# Mutating a nanobody against a DUF1841 family protein

Target, a DUF1841 family protein from Betaproteobacteria: MKEYNPESAPEPESWLELDEQERLLLVERYHRLERIKLPNLTMHALFHTIVENQIASNLEPVVGAVERLMKEGLSRHDAVHAVGSVVAEHLFELLKNKPDDDAATTQARYNAAVERLNATSWRGGQR

Starting binder, a nanobody of 113 residues: DVQLVESGGGLVQPGGSLRLSCAASESPFSNNEWAWYRQGPGEQRELVAVILSERYSLYADSVKGRFTISRDNAKNMVYLLMSNLRPEDTAVYYCNRFFRGPWGQGTQVTVSS

Predicted structure:
Amino acid sequence: MKEYNPESAPEPESWLELDEQERLLLVERYHRLERIKLPNLTMHALFHTIVENQIASNLEPVVGAVERLMKEGLSRHDAVHAVGSVVAEHLFELLKNKPDDDAATTQARYNAAVERLNATSWRGGQR
Amino acid sequence: DVQLVESGGGLVQPGGSLRLSCAASESPFSNNEWAWYRQGPGEQRELVAVILSERYSLYADSVKGRFTISRDNAKNMVYLLMSNLRPEDTAVYYCNRFFRGPWGQGTQVTVSS
């Protein structure tokens, strides 16, 4: 894969066969070339890439959320960013707060947050 | 299916070091995001470290500066190097794909004099 455009979902096998640094550089390059102003481009690209990895790995709550958000009017790029904001928020809380005492609760909490995303609240504010 | 085997735990004195290993043996090592969690006696399982890429790792405040997460993609291995261990680091340690189950049995680390 020589180029990445967030509006076109990459083929899952082709995406997952890329070296991890190459995936990150593709996403980072896209945001840089499109002149998207970001406080921390590298961290933004990391979370964007995590979401694409989850989609390519068929993590159903994420795949479903992106499809739903697009039906609600978001571009695919904005839908990926919306899920990426949940990834970032959840990771930050996990690093500072203890989770519940089982893995199903931790994953269910992430899944529930992703399922609660909607286009209206995403457009109304940044998380 | 991903099969996860944690190893490298043991009994160590305060100030000591251990390296934990996680082998992912039955799936492509296609997901770059891996994490170590720990569960101390009577505690919830907490995130300890996450590696988001070869160059970007994040740590819980309680272990920052003492623990290092790394991975070897050619060997499908994830590591946690623990230095300057304290009694409060005593826990069962688990590796996992970030936001993915299932959990392995973990490896016990006990820090006591």

The site is largely helical. It includes nonpolar target residues such as L46, I50, V87, L91, L94 and L95, polar ones such as E20, N53 and Q107, and a loop from P99 to A104. The nanobody meets it with its three CDR loops and part of its framework. Numbering runs sequentially along each chain and follows no antibody scheme.

All structures and binding effects here are computed, and none has been measured. Each mutant is built on the best design so far, called the incumbent, and compared with it.

## 1. E54N

Predicted affinity falls sharply with E54N. In CDR2, E54 lies against target E20 and makes a backbone hydrogen bond with it, despite sitting near the like charges of target D19 and E20. A neutral amide might be expected to relieve that repulsion, yet the mutant cannot be placed reliably on the target. The contacts do not explain this, and E54 stays.

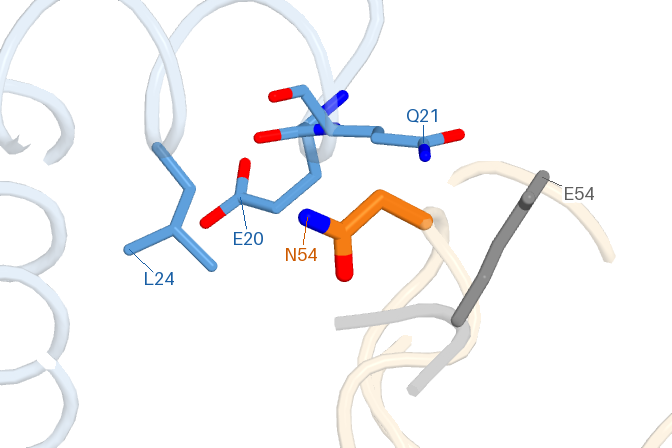
E54N beside target E20, Q21 and L24, with the old side chain gray, the new one orange and target residues blue. Only one of the repeated predictions is pictured each time, with dashes for its possible hydrogen bonds; the discussion ignores those that don't recur across predictions.

## 2. L52A

L52A ranks far lower and is dropped. The CDR2 leucine rests against target L91, whereas the alanine mutant has no dependable bound model. Cutting the side chain back to a methyl group probably leaves a gap over this nonpolar surface.

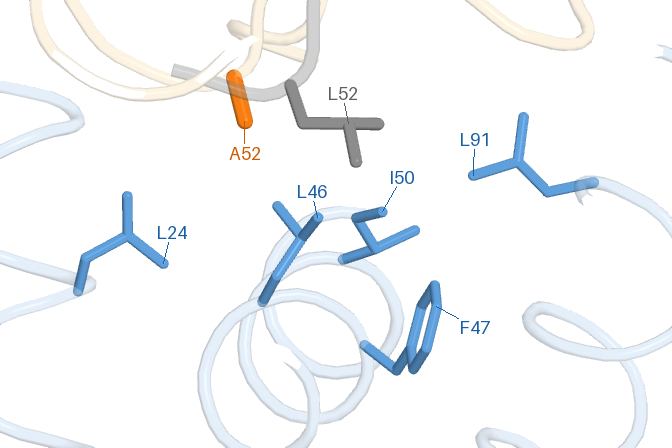
L52A among target L24, L46, F47, I50 and L91.

## 3. E33Y+L52F+R55Q+F98L

E33Y+L52F+R55Q+F98L ranks about level with the incumbent, which stays. The binder shifts on the target. Y33 keeps the contact with target I50, gives up the hydrogen bond to N53, and reaches target E20 and L46. F52 touches target L46 as well as L91, while L98 only grazes L91 and Q55 loses a faint contact with target Q21.

Binder S30, A60 and D61 gain contacts, but the salt bridge from framework R71 to target E20 disappears. Gains and losses may cancel.

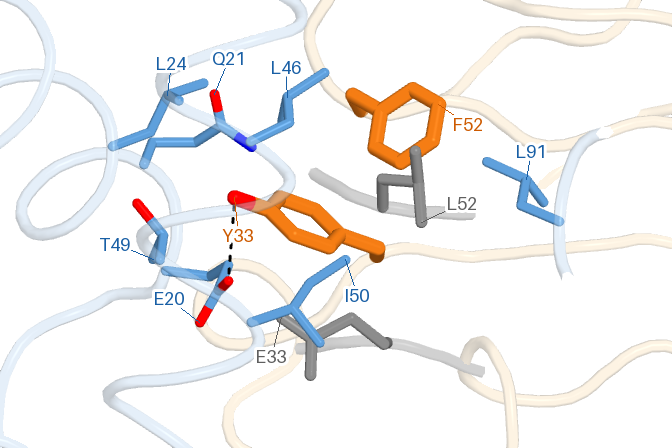
E33Y and L52F with target E20, Q21, L24, L46, T49, I50 and L91.

## 4. E33Q

Computed binding goes up with E33Q, which becomes the incumbent. In CDR1, E33 touches target I50 and hydrogen-bonds to N53; Q33 keeps only the I50 contact. Binder S53 also replaces N32 against target E20. Since the design improves while losing a hydrogen bond, the likely benefit is removing a charge from beside a nonpolar residue, where it would be costly to strip of water.

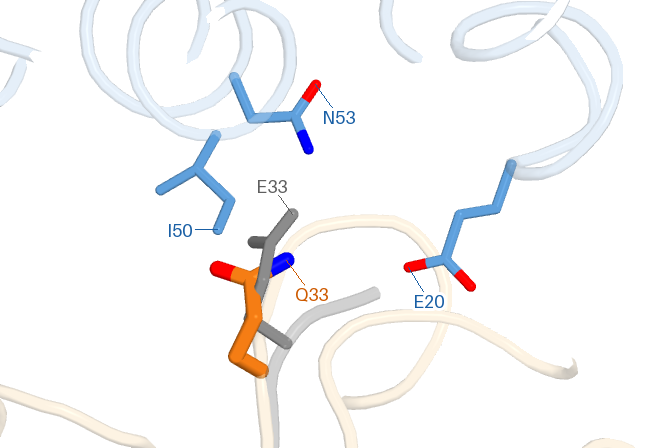
E33Q near target E20, I50 and N53.

## 5. N31A

N31A is predicted to stabilize the complex and is carried forward. The CDR1 asparagine leans on target L16, whereas alanine makes a backbone hydrogen bond to target N53. Binder S53 loses its contact with target E20. A smaller side chain may let the loop settle where its main chain can bond.

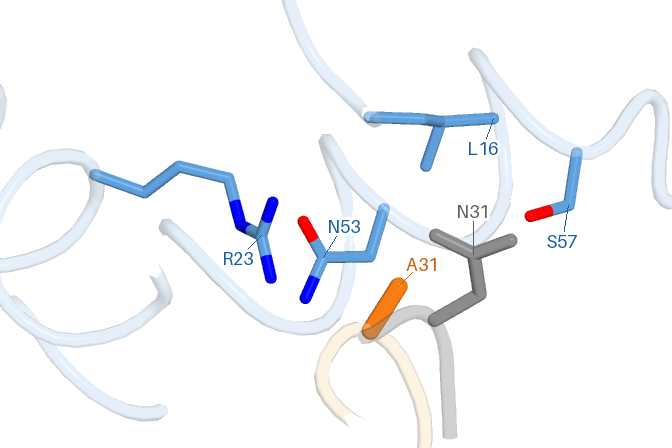
N31A with target L16, R23, N53 and S57.

## 6. P28N+E54S+F98L+G101D

P28N+E54S+F98L+G101D comes out ahead in the prediction, and the whole set joins E33Q+N31A in the incumbent. S54 keeps the backbone hydrogen bond to target E20, adds a side-chain one and removes the charge repulsion. In CDR3, binder D101 retains glycine's backbone bond to target Q107 and adds side-chain bonding and packing there.

L98 holds target L91 but lets go of L94, and binder F99 now touches both. N28 only brushes target L16 and S57, where proline sat against L16. Framework N73 gains a hydrogen bond to target E20. The new polar bonds are a plausible source of the gain, but no mutation can be credited alone.

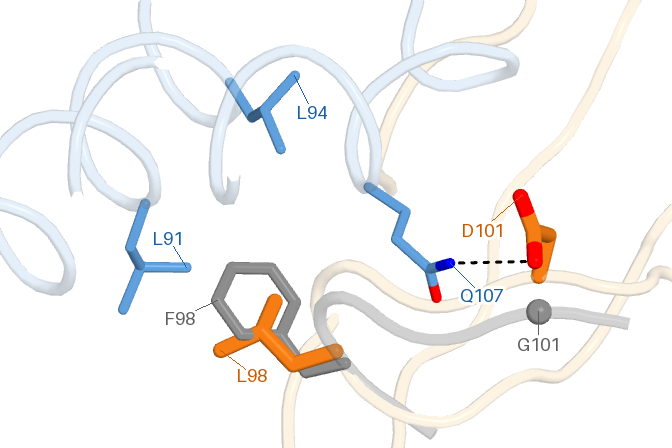
F98L and G101D with target L91, L94 and Q107.

## 7. A31Q

A31Q ranks lower, so alanine stays. Like the original asparagine, glutamine lies against target L16 and lacks alanine's backbone bond and packing with target N53. Hydrogen bonds from binder S30 to target R23 and from binder N73 to target E20 also go. The longer side chain seems to displace CDR1.

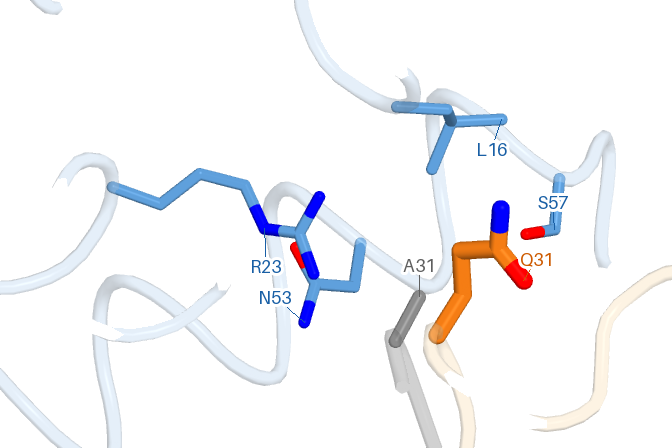
A31Q with target L16, R23, N53 and S57.

## 8. S54R+Y56R+L98M+D101S

Predicted affinity is essentially unchanged by S54R+Y56R+L98M+D101S, and the set is not kept. R54 retains the backbone bond to target E20, but its side chain bonds to Q21 instead. R56 touches target M43 and L46 where tyrosine touched T42 and L46. M98 still meets target L91, and S101 still hydrogen-bonds to target Q107.

Binder V50, N73 and R100 lose contacts. Even so, each new side chain preserves part of its predecessor's role, which may explain the tolerance.

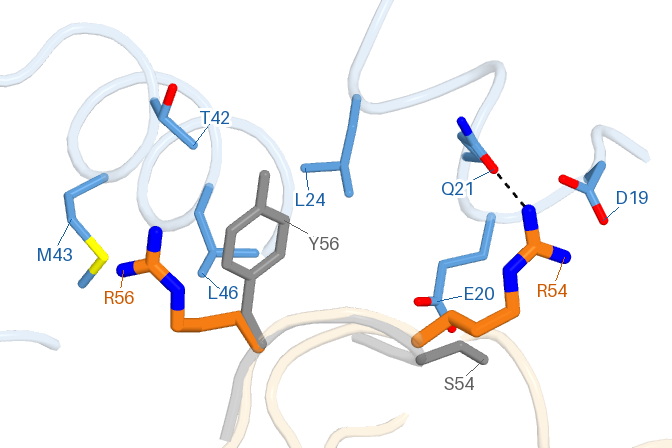
Y56R and S54R with target D19, E20, Q21, L24, T42, M43 and L46.

## 9. Y56H

Computed binding drops steeply with Y56H, which is discarded. The CDR2 tyrosine covers target T42 and L46; with histidine, no trustworthy arrangement of the complex emerges. Arginine was tolerated here within the previous set, so reach and packing surface may matter more than an aromatic ring.

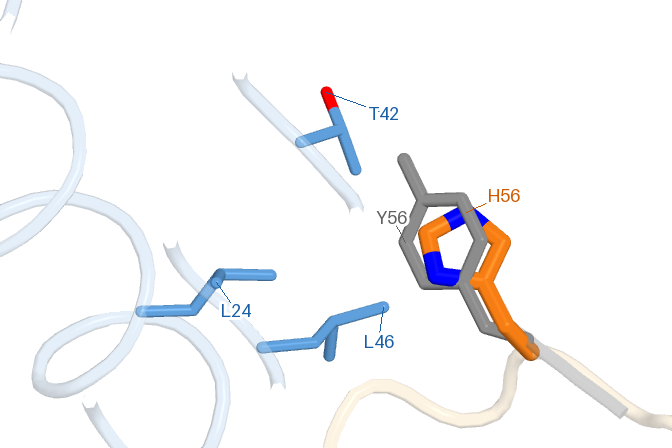
Y56H laid onto the earlier design's pose, with target L24, T42 and L46.

## 10. Y59F+L98Y+F99W+D101Y

Y59F+L98Y+F99W+D101Y comes out far behind in the prediction and is set aside. Position 59 only skims target L95, before and after. Y98 keeps target L91, adds L94 and hydrogen-bonds to H90. W99 keeps target V87 and Y110 and gains Q107, but leaves H90, L91, L94 and T106. Y101 lies against target A104 and Q107 without aspartate's hydrogen bonds.

Framework R45 loses its backbone bonds with target D102 and A103, although Q44, R100 and W103 of the binder make new contacts. The enlarged CDR3 side chains may together disturb the fit.

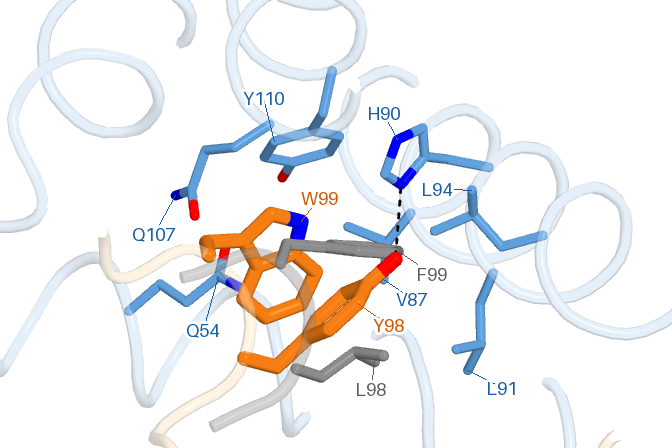
F99W and L98Y with target Q54, V87, H90, L91, L94, Q107 and Y110.

## 11. N28L

N28L ranks about the same, so N28 remains. Leucine sits properly against target L16 and S57, which the CDR1 asparagine hardly reaches, while binder R100 loses its hydrogen bond to target Q107. Extra packing here brings no net predicted benefit.

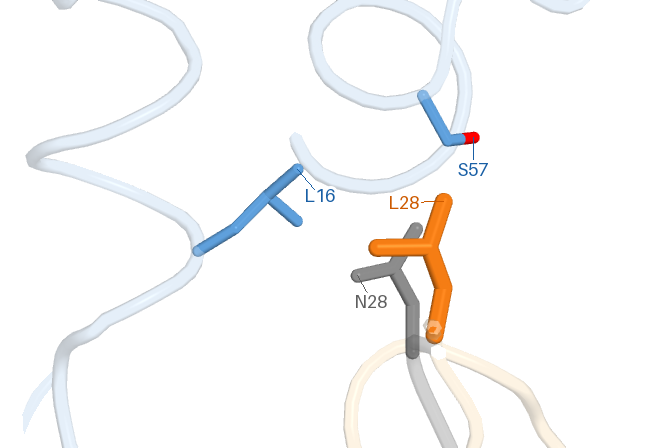
N28L beside target L16 and S57.

## 12. F99L

Computed binding holds steady with F99L, and the incumbent keeps phenylalanine. Leucine retains target V87, H90, T106 and Y110 but no longer reaches L91 or L94. Hydrogen bonds from binder N73 and R100 also lapse. A smaller hydrophobic side chain apparently fills enough of this CDR3 site.

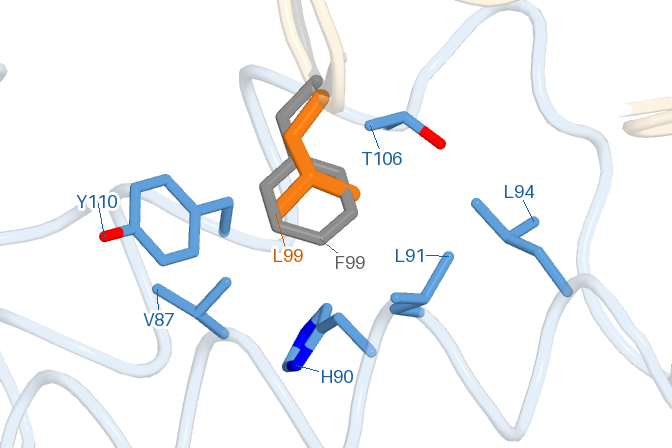
F99L with target V87, H90, L91, L94, T106 and Y110.

## 13. L98N

L98N is predicted to destabilize the complex severely and is not kept. Leucine contacts target L91, while the asparagine mutant yields no reliable bound structure. The two side chains are similar in size, which points to polarity: an amide is a poor partner for a leucine surface.

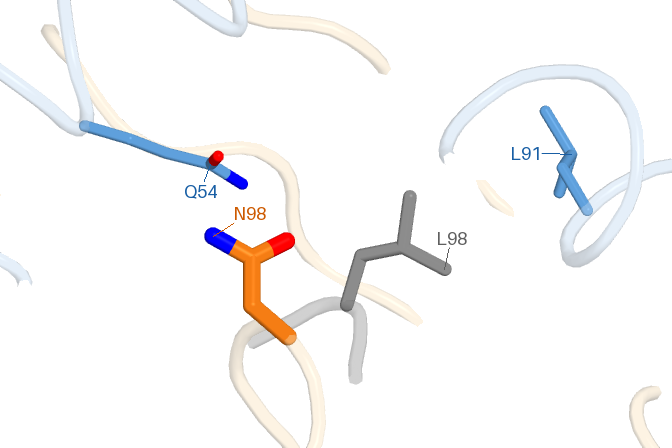
L98N laid onto the earlier design's pose, with target Q54 and L91.

## 14. L98M

L98M leaves predicted affinity about where it is, and leucine stays. Methionine takes over the contact with target L91, though framework Q44 loses a hydrogen bond to the backbone of target P99. Alongside the asparagine result, this suggests that position 98 needs nonpolar character more than one exact shape.

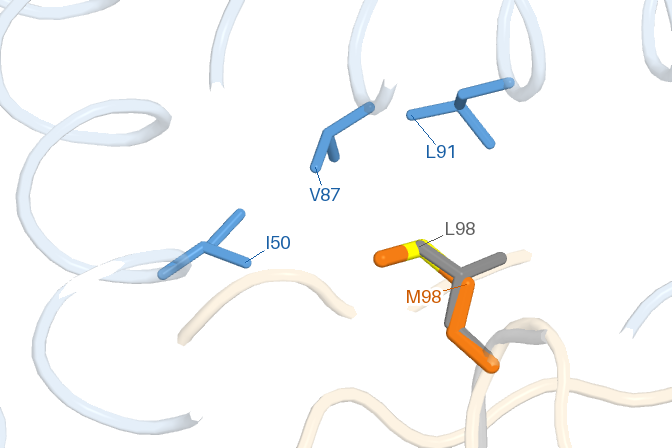
L98M with target I50, V87 and L91.

## 15. L58I

L58I ranks much lower and is discarded. The CDR2 leucine nestles against target F92 and L95, but the isoleucine mutant's placement is uncertain. The two residues are isomers, so shape is the likely cause: isoleucine branches next to the backbone, which may spoil the packing or the local conformation.

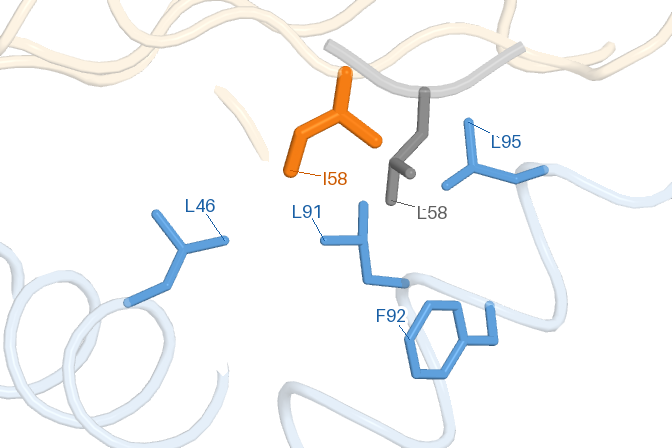
L58I with target L46, L91, F92 and L95.

## 16. A31L

Predicted affinity falls with A31L, leaving alanine in place. Leucine keeps both the backbone bond and the packing with target N53, and adds target L16 and R23. Farther away, binder Q44, R45 and R100 lose contacts. The local contacts do not explain the fall, but asparagine, glutamine and leucine all trail alanine, suggesting that bulk here compromises the overall fit.

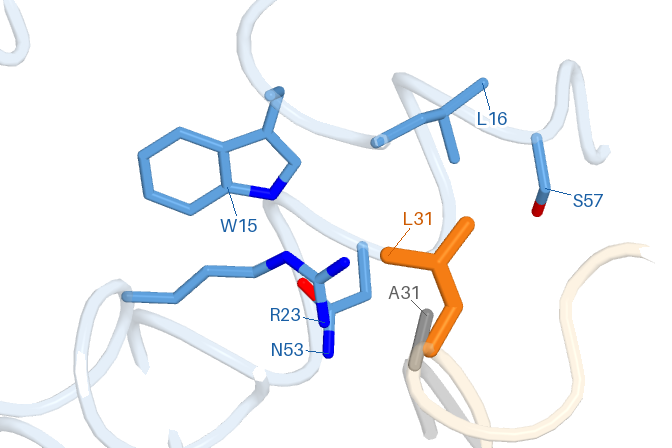
A31L with target W15, L16, R23, N53 and S57.

## 17. S30Y+Q33M+Y59L+F99L

Computed binding goes down heavily with S30Y+Q33M+Y59L+F99L, and the incumbent stands. Y30 trades serine's backbone bond to target R23 for packing against L16 and R23 and a bond to the L16 backbone. M33 keeps target I50, and position 59 remains marginal. L99 now meets only target Q107 and Y110, while framework Q44 and R45 lose contacts with the target loop.

F99L was neutral alone and held target V87 and H90, so the loss probably involves the other mutations or their combination.

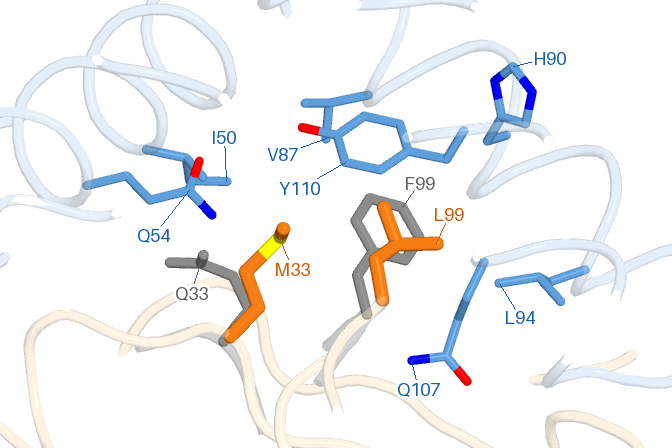
F99L and Q33M with target I50, Q54, V87, H90, L94, Q107 and Y110.

## What the predictions favor

The best design is mutant 6, carrying P28N+N31A+E33Q+E54S+F98L+G101D. It ranks far higher than the start, and its interface is modelled with confidence.

Final sequence: DVQLVESGGGLVQPGGSLRLSCAASESNFSANQWAWYRQGPGEQRELVAVILSSRYSLYADSVKGRFTISRDNAKNMVYLLMSNLRPEDTAVYYCNRLFRDPWGQGTQVTVSS

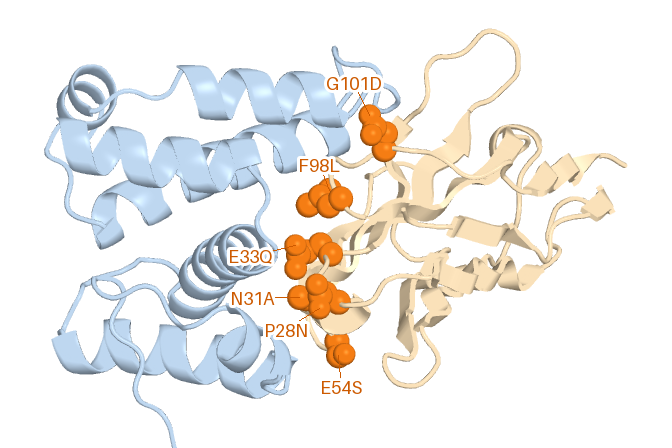
The whole final complex, target pale blue and binder pale orange, with side chains that differ from the start as orange spheres.

The predictions favor well-fitted hydrophobic cover around target L91, supplied by binder V50, L52, L98 and F99, with L47 and L58 extending it to target L95. Position 52 needs more bulk than alanine, and position 58 prefers leucine to isoleucine. Position 98 accepts leucine or methionine, and position 99 phenylalanine or leucine. Position 56 appears to need a long side chain, such as tyrosine, against target L46.

In CDR1, the models prefer a small alanine at 31, with its backbone bonded to target N53, and neutral glutamine over glutamate at 33 beside target I50. Polar contacts surround the hydrophobic center. Binder S54, R71 and N73 engage target E20, binder R100 and D101 engage target Q107, and framework Q44 and R45 hold the target's P99 to A104 loop. The support for S54 and D101 comes only from combined mutations.

The substitutions to avoid, on these predictions, are alanine at 52, asparagine at 54 or 98, histidine at 56, isoleucine at 58 and larger residues at 31. Crowding CDR3 with large aromatics also looks risky, and added local contacts are no guarantee of better computed binding.